Designing a minibinder against a ComEC/Rec2 family competence protein

We start with a 73-residue minibinder set against a ComEC/Rec2 family competence protein from Bacillaceae, possibly a single domain of it. The binder's first strand pairs with a target strand, while its first helix lies across a largely hydrophobic surface. Every structure and binding outcome here comes from computation rather than experiment.

Target sequence: MRAGDGWKEGDARFSVLSPIGDEPNQNEASVVLYGELGPYKWLFTGDLGVEEEHKLIRRYPNVQVDVLKVGHHGSRSSTSREFLERIQPKLALLSVGKDNRYGHPHGEVVALLREHGVNMLRSDKNGQVIYSFSRKSGTFRWHSP

Starting design: EPPLFELRISDDKDGNLILILEKLPPEALKEFERLFKRLEKEAKKVGPKAMTVEVDKEKGEIIIKIYNKKNLQ

Here is the predicted structure of the unmutated complex.
């Protein structure tokens, strides 16, 4: 891969995979970010539902990542089986509700991630994940204010 | 070698995604500023507020907020 714009060797790269601005239904305005952050590939799905996930993998059939930030569709953490089978993340970041108003984390998503051998990091109600990286390494910390 | 960048990842209380890129060198900051400002402008075209981008050139930080669709209505 040729470095186009300057920082291929441990710097960050970002691409937006889904601003769906010309869709007839404007409710598809969620932003999906893909990032190459040091040695790991990241996907931030934001507020994708299952239908949008299917559209994403059809549009980008070769996308695979190391880390998935699991989004919230409405009030629920969301990911689908077909999506996970395509992108094959090794690690998923999940947020649990700060005030636990949704109860415990949705068991369906956790079960699906476990079934696919995906490791999970769950943030607590004030938690942040800090990913520190260079060209050759990336490490994760939890930050609880 | 020490880490060059930090990415801070959180959700706010409304379910919006907060990303903060920290310790960006000036050339990376400039490229990411250009990218994310373009995306912010395009997002406004399809919805009132899908993503916001704040840049702090003195600190080398970019703060990206990606709104949950429920917060756009």
């Amino acid at each position: 891969m040729r470095a186009g714009d300057g920082w291929k060797e441990g710097d960050a790269r970002f691409s937006v995979l889904s601003p769906i601005g010309d869709e007839p239904n404007q409710n598809e305005a969620s932003v999906v970010l893909y990032g190459e952050l040091g040695p790991y590939k990241w996907l931030f799905t934001g507020d994708l539902g299952v239908e949008e996930e299917h559209k994403l993998i059809r549009r980008y059939p070769n996308v695979q990542v190391d880390v998935l930030k699991v989004g919230h569709h409405g009030s629920r953490s969301s990911t689908s089986r077909e999506f996970l089978e395509r992108i094959q993340p090794k690690l998923a970041l999940l947020s649990v509700g700060k005030d636990n108003r949704y109860g415990h984390p949705h068991g369906e998503v956790v079960a699906l991630l476990r079934e696919h051998g995906v490791n999970m990091l769950r943030s607590d109600k004030n938690g942040q994940v800090i990913y520190s990286f260079s060209r050759k390494s990336g490490t994760f910390r939890w930050h609880s204010p | 070698e020490p880490p060059l960048f930090e990415l801070r990842i959180s959700d706010d209380k409304d379910g919006n995604l907060i990303l903060i890129l920290e310790k960006l060198p000036p050339e990376a900051l400039k490229e990411f500023e250009r990218l994310f400002k373009r995306l912010e402008k395009e997002a406004k075209k399809v919805g009132p507020k899908a993503m916001t981008v704040e840049v702090d050139k003195e600190k080398g930080e970019i703060i990206i907020k990606i709104y949950n669709k429920k917060n756009l209505q």

The strand pairing joins the backbones of binder Phe5, Leu7 and Ile9 to target Phe133, Tyr131 and Val129. Salt bridges link binder Glu6, Asp11 and Lys69 to target Arg141, Lys69 and Glu52, respectively. Each trial alters the binder and is compared with the current lead, initially this design.

The first trial changes Glu31 to Ala and Phe32 to Tyr, both in the first helix. Computed binding is essentially unaltered. Both residues give up packing against target Trp7 and meet target Glu9 instead. The tyrosine hydrogen-bonds to that glutamate's backbone and keeps the contacts with target Ala12 and Phe14, so this looks like an even trade. The starting design stays.

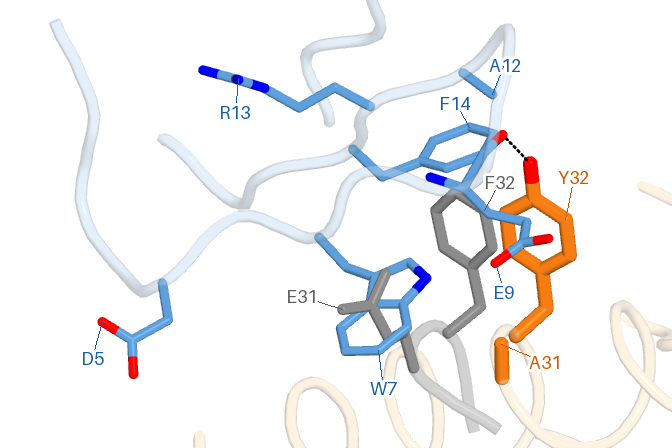
Glu31 to Ala and Phe32 to Tyr near target Trp7, Glu9, Ala12 and Phe14, with old side chains gray, new ones orange and target residues blue. These views use one predicted model apiece and draw its polar contacts as dashes; the description keeps to bonds found in a majority of the models.

Next, in the same helix, comes Leu35 to Ile. This variant is predicted to be the stronger binder and becomes the current lead. Leucine only grazes target Phe14, and isoleucine only grazes target Trp7. Binder Glu6 picks up target Ile130, but it also does so in the first trial without benefit, so the contacts leave the gain unexplained.

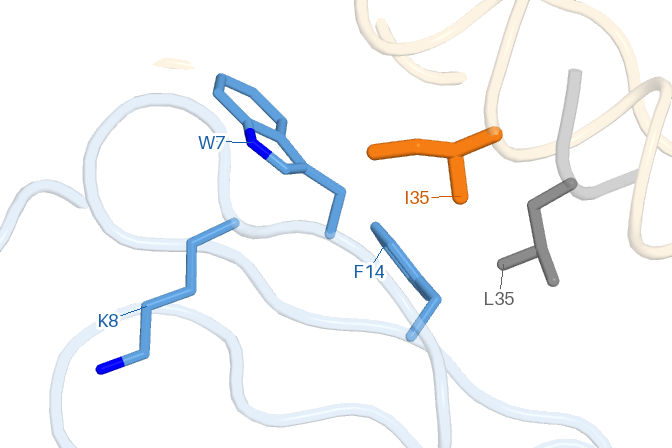
Leu35 to Ile, with target Trp7, Lys8 and Phe14.

With Glu42 to Ile, further along the helix, predicted affinity increases. The glutamate has no lasting target contact, whereas isoleucine packs against target Val16. Binder Ala43 and Val46 also reach target Val31, while binder Met51 leaves it. Replacing a charge with a hydrocarbon side chain plausibly extends the helix's hydrophobic face. We carry Ile42 forward alongside Ile35.

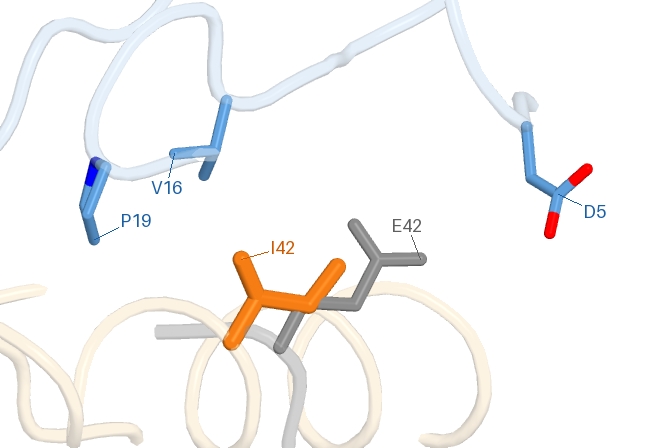
Glu42 to Ile, with target Asp5, Val16 and Pro19.

The fourth trial combines Ile9 to Leu, in the pairing strand, with Ile35 to His. The computed effect on binding is unfavorable. Leucine keeps the backbone bond and the packing against target Trp42 and Lys69, and adds packing against target Val129. Histidine loses the contact that Ile35 now makes with target Gly6. Either substitution could be responsible, and we keep neither.

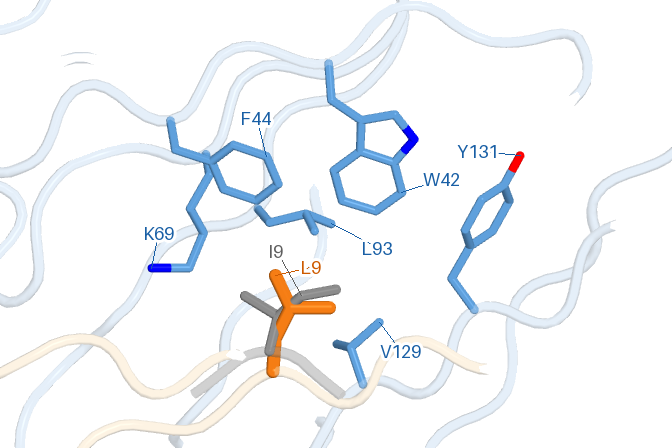
Ile9 to Leu, with target Trp42, Phe44, Lys69 and Val129.

For Leu7 to Phe, also in that strand, one would expect binding about as tight as the current lead's. The backbone bond remains, and the ring adds packing against target Leu37, Phe44 and Tyr131. Meanwhile, binder Asn68 and Lys69 lose interactions with target Asp47, perhaps offsetting that. The lead is unchanged.

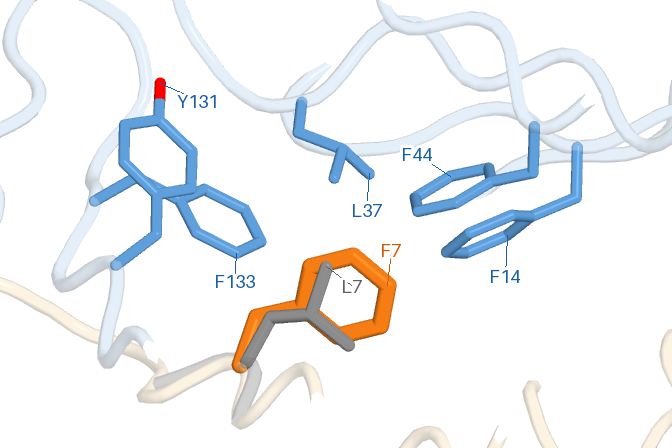
Leu7 to Phe, with target Leu37, Phe44 and Tyr131.

Following Ala50 to Glu, in a loop, the target is predicted to be bound less well. Alanine just brushes target Val31, and glutamate brushes both Val31 and Ala29. Binder Lys45 and Val46 lose their packing against target Pro19 and Val31, and binder Lys69 loses its hydrogen bond to target Asp47. A larger, charged group may disturb this nonpolar edge, so alanine stays.

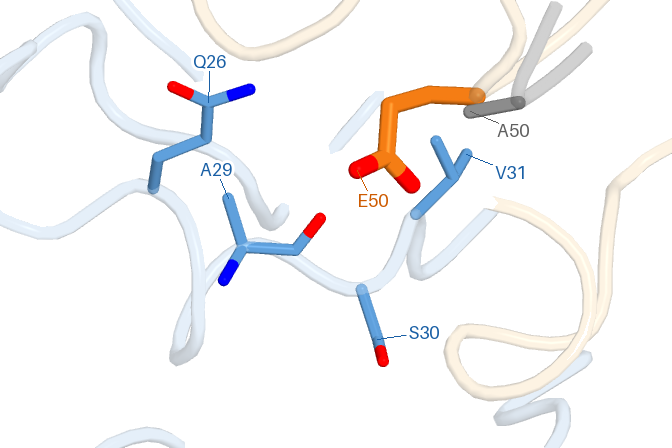
Ala50 to Glu, with target Gln26, Ala29, Ser30 and Val31.

Now take Leu7 to Ala. Binding is computed to be about the same, and we retain leucine. The backbone bond to target Tyr131 survives, while contacts elsewhere come and go. Since alanine, leucine and phenylalanine fare alike, this position seems to contribute mainly through its backbone.

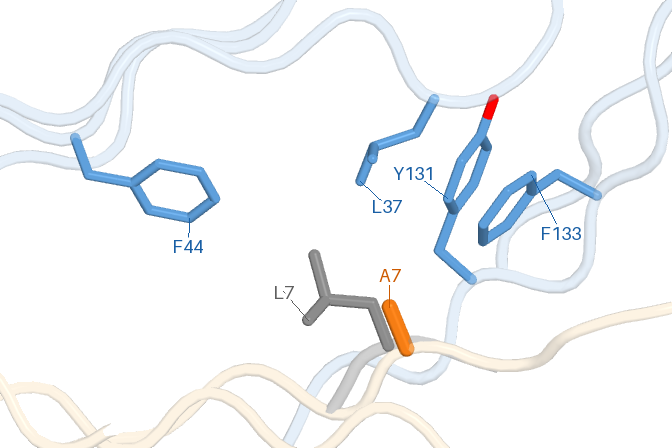
Leu7 to Ala, with target Leu37, Phe44, Tyr131 and Phe133.

The eighth trial makes Ile9 to Met and Asn68 to Ser. Built from the current lead, this variant is predicted to be the weaker binder and is dropped. Methionine keeps target Trp42, leaves target Lys69, and packs against target Phe44, Leu93 and Val129. In its loop, serine replaces packing against target Asp47 with a hydrogen bond. These reasonable-looking contacts neither explain the decline nor single out a cause.

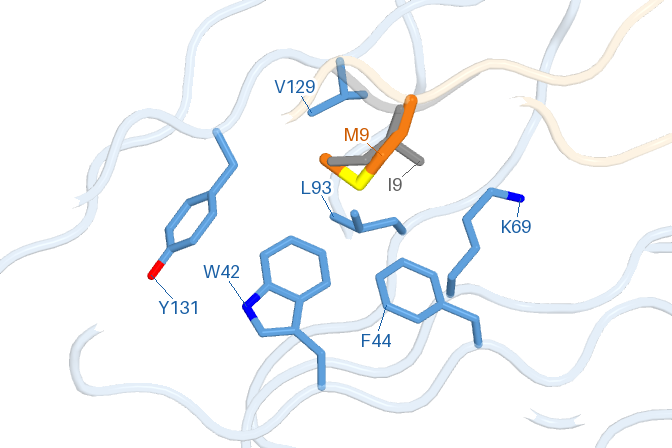
Ile9 to Met, with target Trp42, Phe44, Lys69, Leu93 and Val129.

With Leu4 to His and Ile9 to Asp, both in the pairing strand, predicted affinity falls sharply. Histidine loses the leucine's packing against target Phe133 and Ser134. Aspartate forms a salt bridge with target Lys69, but binder Asp11 loses its own, and position 9 gives up both target Trp42 and its backbone bond to target Val129. A charge in this hydrophobic site is probably costly, although histidine may share the blame. Both are discarded.

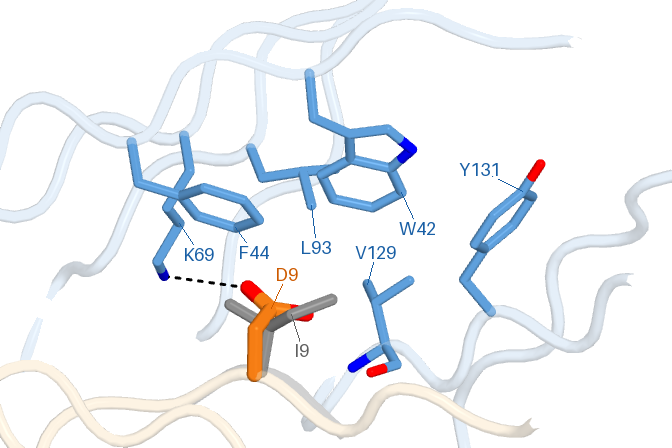
Ile9 to Asp, with target Trp42, Phe44, Lys69 and Val129.

Back on the helix, Glu31 to Asn has a neutral computed effect. The glutamate only skims target Trp7, while asparagine packs against target Glu9 and hydrogen-bonds to it. A polar bond at what is probably an exposed edge may do little more than replace one with water. Glutamate remains.

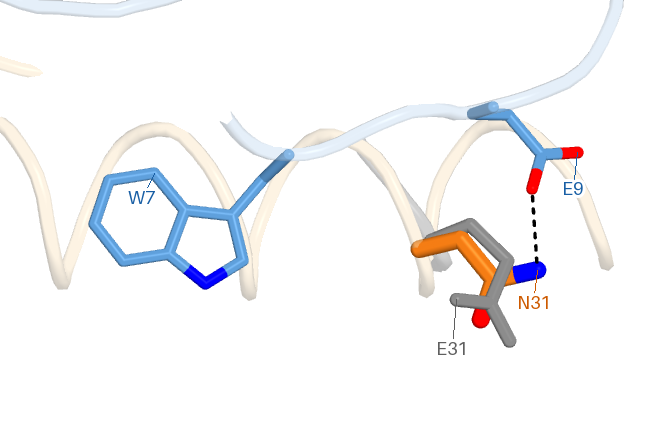
Glu31 to Asn, with target Trp7 and Glu9.

Trial eleven pairs Leu19 to Val, in the second strand, with Leu39 to Lys, in the helix. One would expect far weaker binding than the current lead's. Valine still meets target Phe44, but lysine keeps only target Val16, losing Phe14 and Ser15. The binder shifts, and its Asp11 salt bridge breaks. Placing a charge on the hydrophobic face is a likely cause, though neither substitution is tested alone. We keep both leucines.

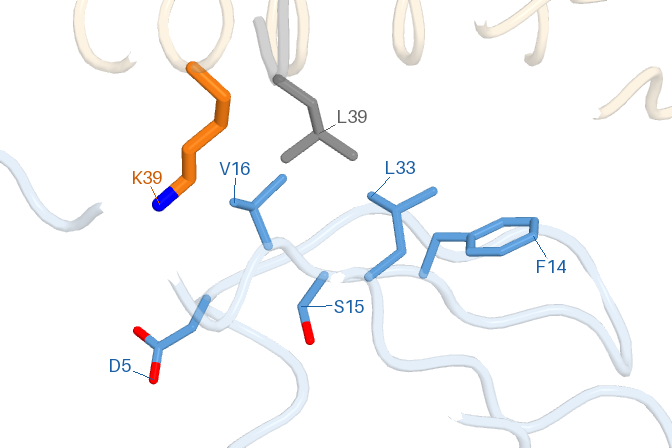
Leu39 to Lys, with target Phe14, Ser15, Val16 and Leu33.

Following Val55 to Tyr and Leu72 to Lys, the target is predicted to be bound better. Position 55, in the third strand, has no persistent target contact before or after. Leu72, in the terminal loop, has none either, but lysine hydrogen-bonds to the backbones of target Asn27 and Ala29, as suits its long, amine-tipped side chain. The binder also resettles, bringing its Pro3 onto target Ser132 and Phe133 and its Leu4 into backbone pairing with that phenylalanine. The credit cannot be divided, and both substitutions enter the current lead.

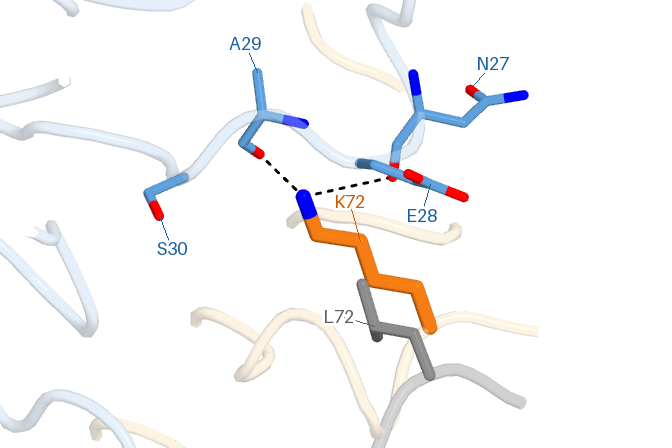
Leu72 to Lys, with target Asn27, Glu28, Ala29 and Ser30.

For Glu31 to Trp, the computation gives much the same binding. In the shifted arrangement, the glutamate hydrogen-bonds to the backbone of target Asp11 while sitting near its negative charge. Tryptophan makes only glancing contact there, so it may remove an attraction and a repulsion together. It is not adopted.

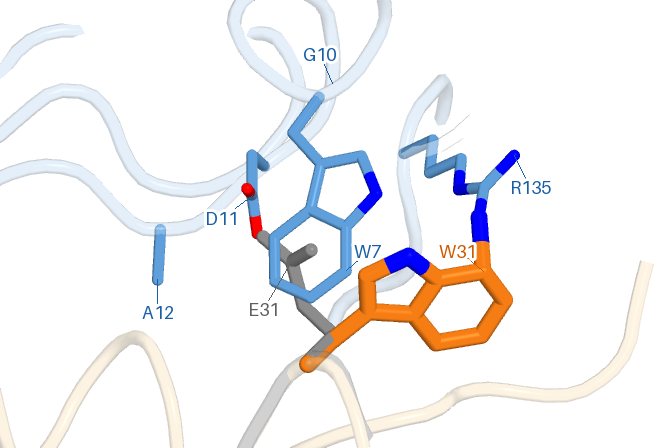
Glu31 to Trp, with target Trp7, Asp11 and Arg135.

The Leu17 to Ile variant, altered in the second strand, is modelled as neither stronger nor weaker. Leucine packs against target Phe44 and Lys69, whereas isoleucine only brushes target Gly46 and Lys69. New packing of binder Met51 and Lys72 against target Val31 and Glu28, respectively, may compensate. The current lead stands.

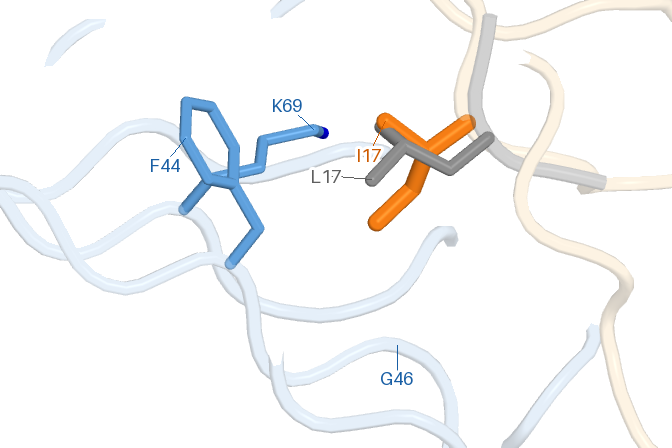
Leu17 to Ile, with target Phe44, Gly46 and Lys69.

With Leu4 to Tyr, predicted affinity is maintained. Both residues make the backbone bond to target Phe133 and rest against target Ser134, so the ring appears to add nothing useful. Leucine stays.

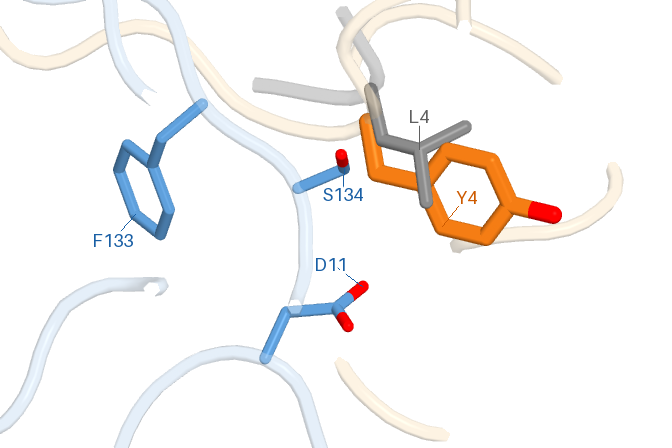
Leu4 to Tyr, with target Asp11, Phe133 and Ser134.

Trial sixteen changes Arg8 to Ser and Ile9 to Val, and the computed effect is neutral. Serine keeps target Gln128 but loses Ile130. Valine preserves the backbone bond and the packing against target Trp42, Phe44 and Lys69, exchanging side-chain contact with target Val129 for Leu93. Like isoleucine, it branches at the beta carbon, a shape that suits strands and may explain the tolerance. Neither substitution is carried forward.

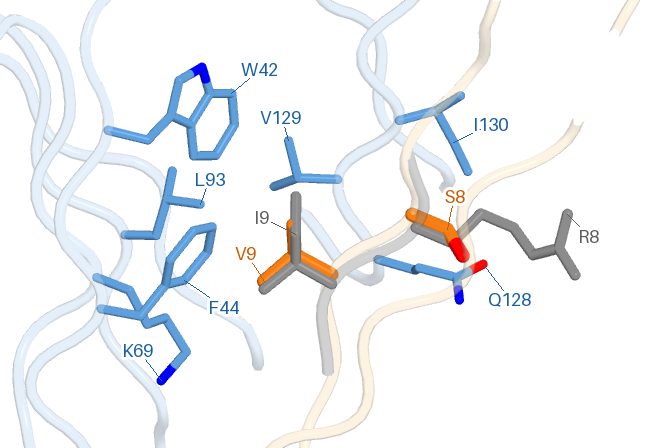
Arg8 to Ser and Ile9 to Val, with target Trp42, Phe44, Lys69, Gln128 and Ile130.

The best design overall comes from trial twelve and carries Leu35 to Ile, Glu42 to Ile, Val55 to Tyr and Leu72 to Lys. It is predicted to bind far better than the starting design, with a confidently modelled interface.

Final design: EPPLFELRISDDKDGNLILILEKLPPEALKEFERIFKRLEKIAKKVGPKAMTVEYDKEKGEIIIKIYNKKNKQ

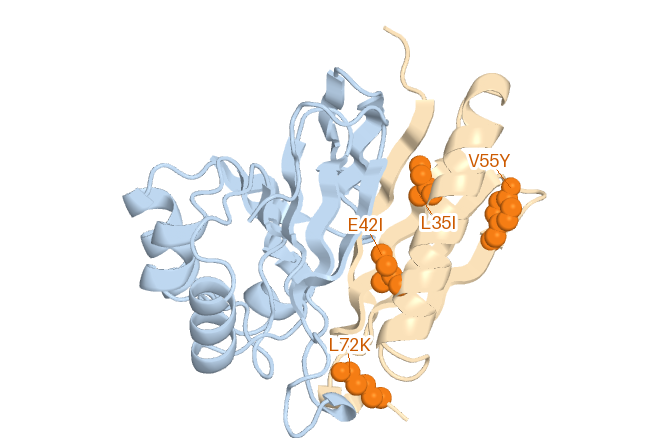
The final complex, with the target pale blue, the binder pale orange and side chains that differ from the start as orange spheres.

So what does this target want? The predictions favor a binder strand paired with target Val129, Tyr131 and Phe133, with a beta-branched hydrophobic residue at binder position 9 facing target Trp42 and Phe44. That preference is an inference, since position 9 never changes alone. They also favor a hydrophobic helix face, with binder Ile35, Leu39 and Ile42 covering target Ala12, Phe14 and Val16.

Around this core, the favored design keeps acidic side chains at binder positions 6 and 11, opposite target Arg141 and Lys69, and binder Lys69 opposite target Asp47 and Glu52. It gains binder Lys72 together with Tyr55. Binder positions 7 and 31 tolerate varied side chains, and position 4 accepts leucine or tyrosine. The predictions argue against glutamate at binder positions 42 and 50 and, on the evidence of paired substitutions, against charges at 9 and 39.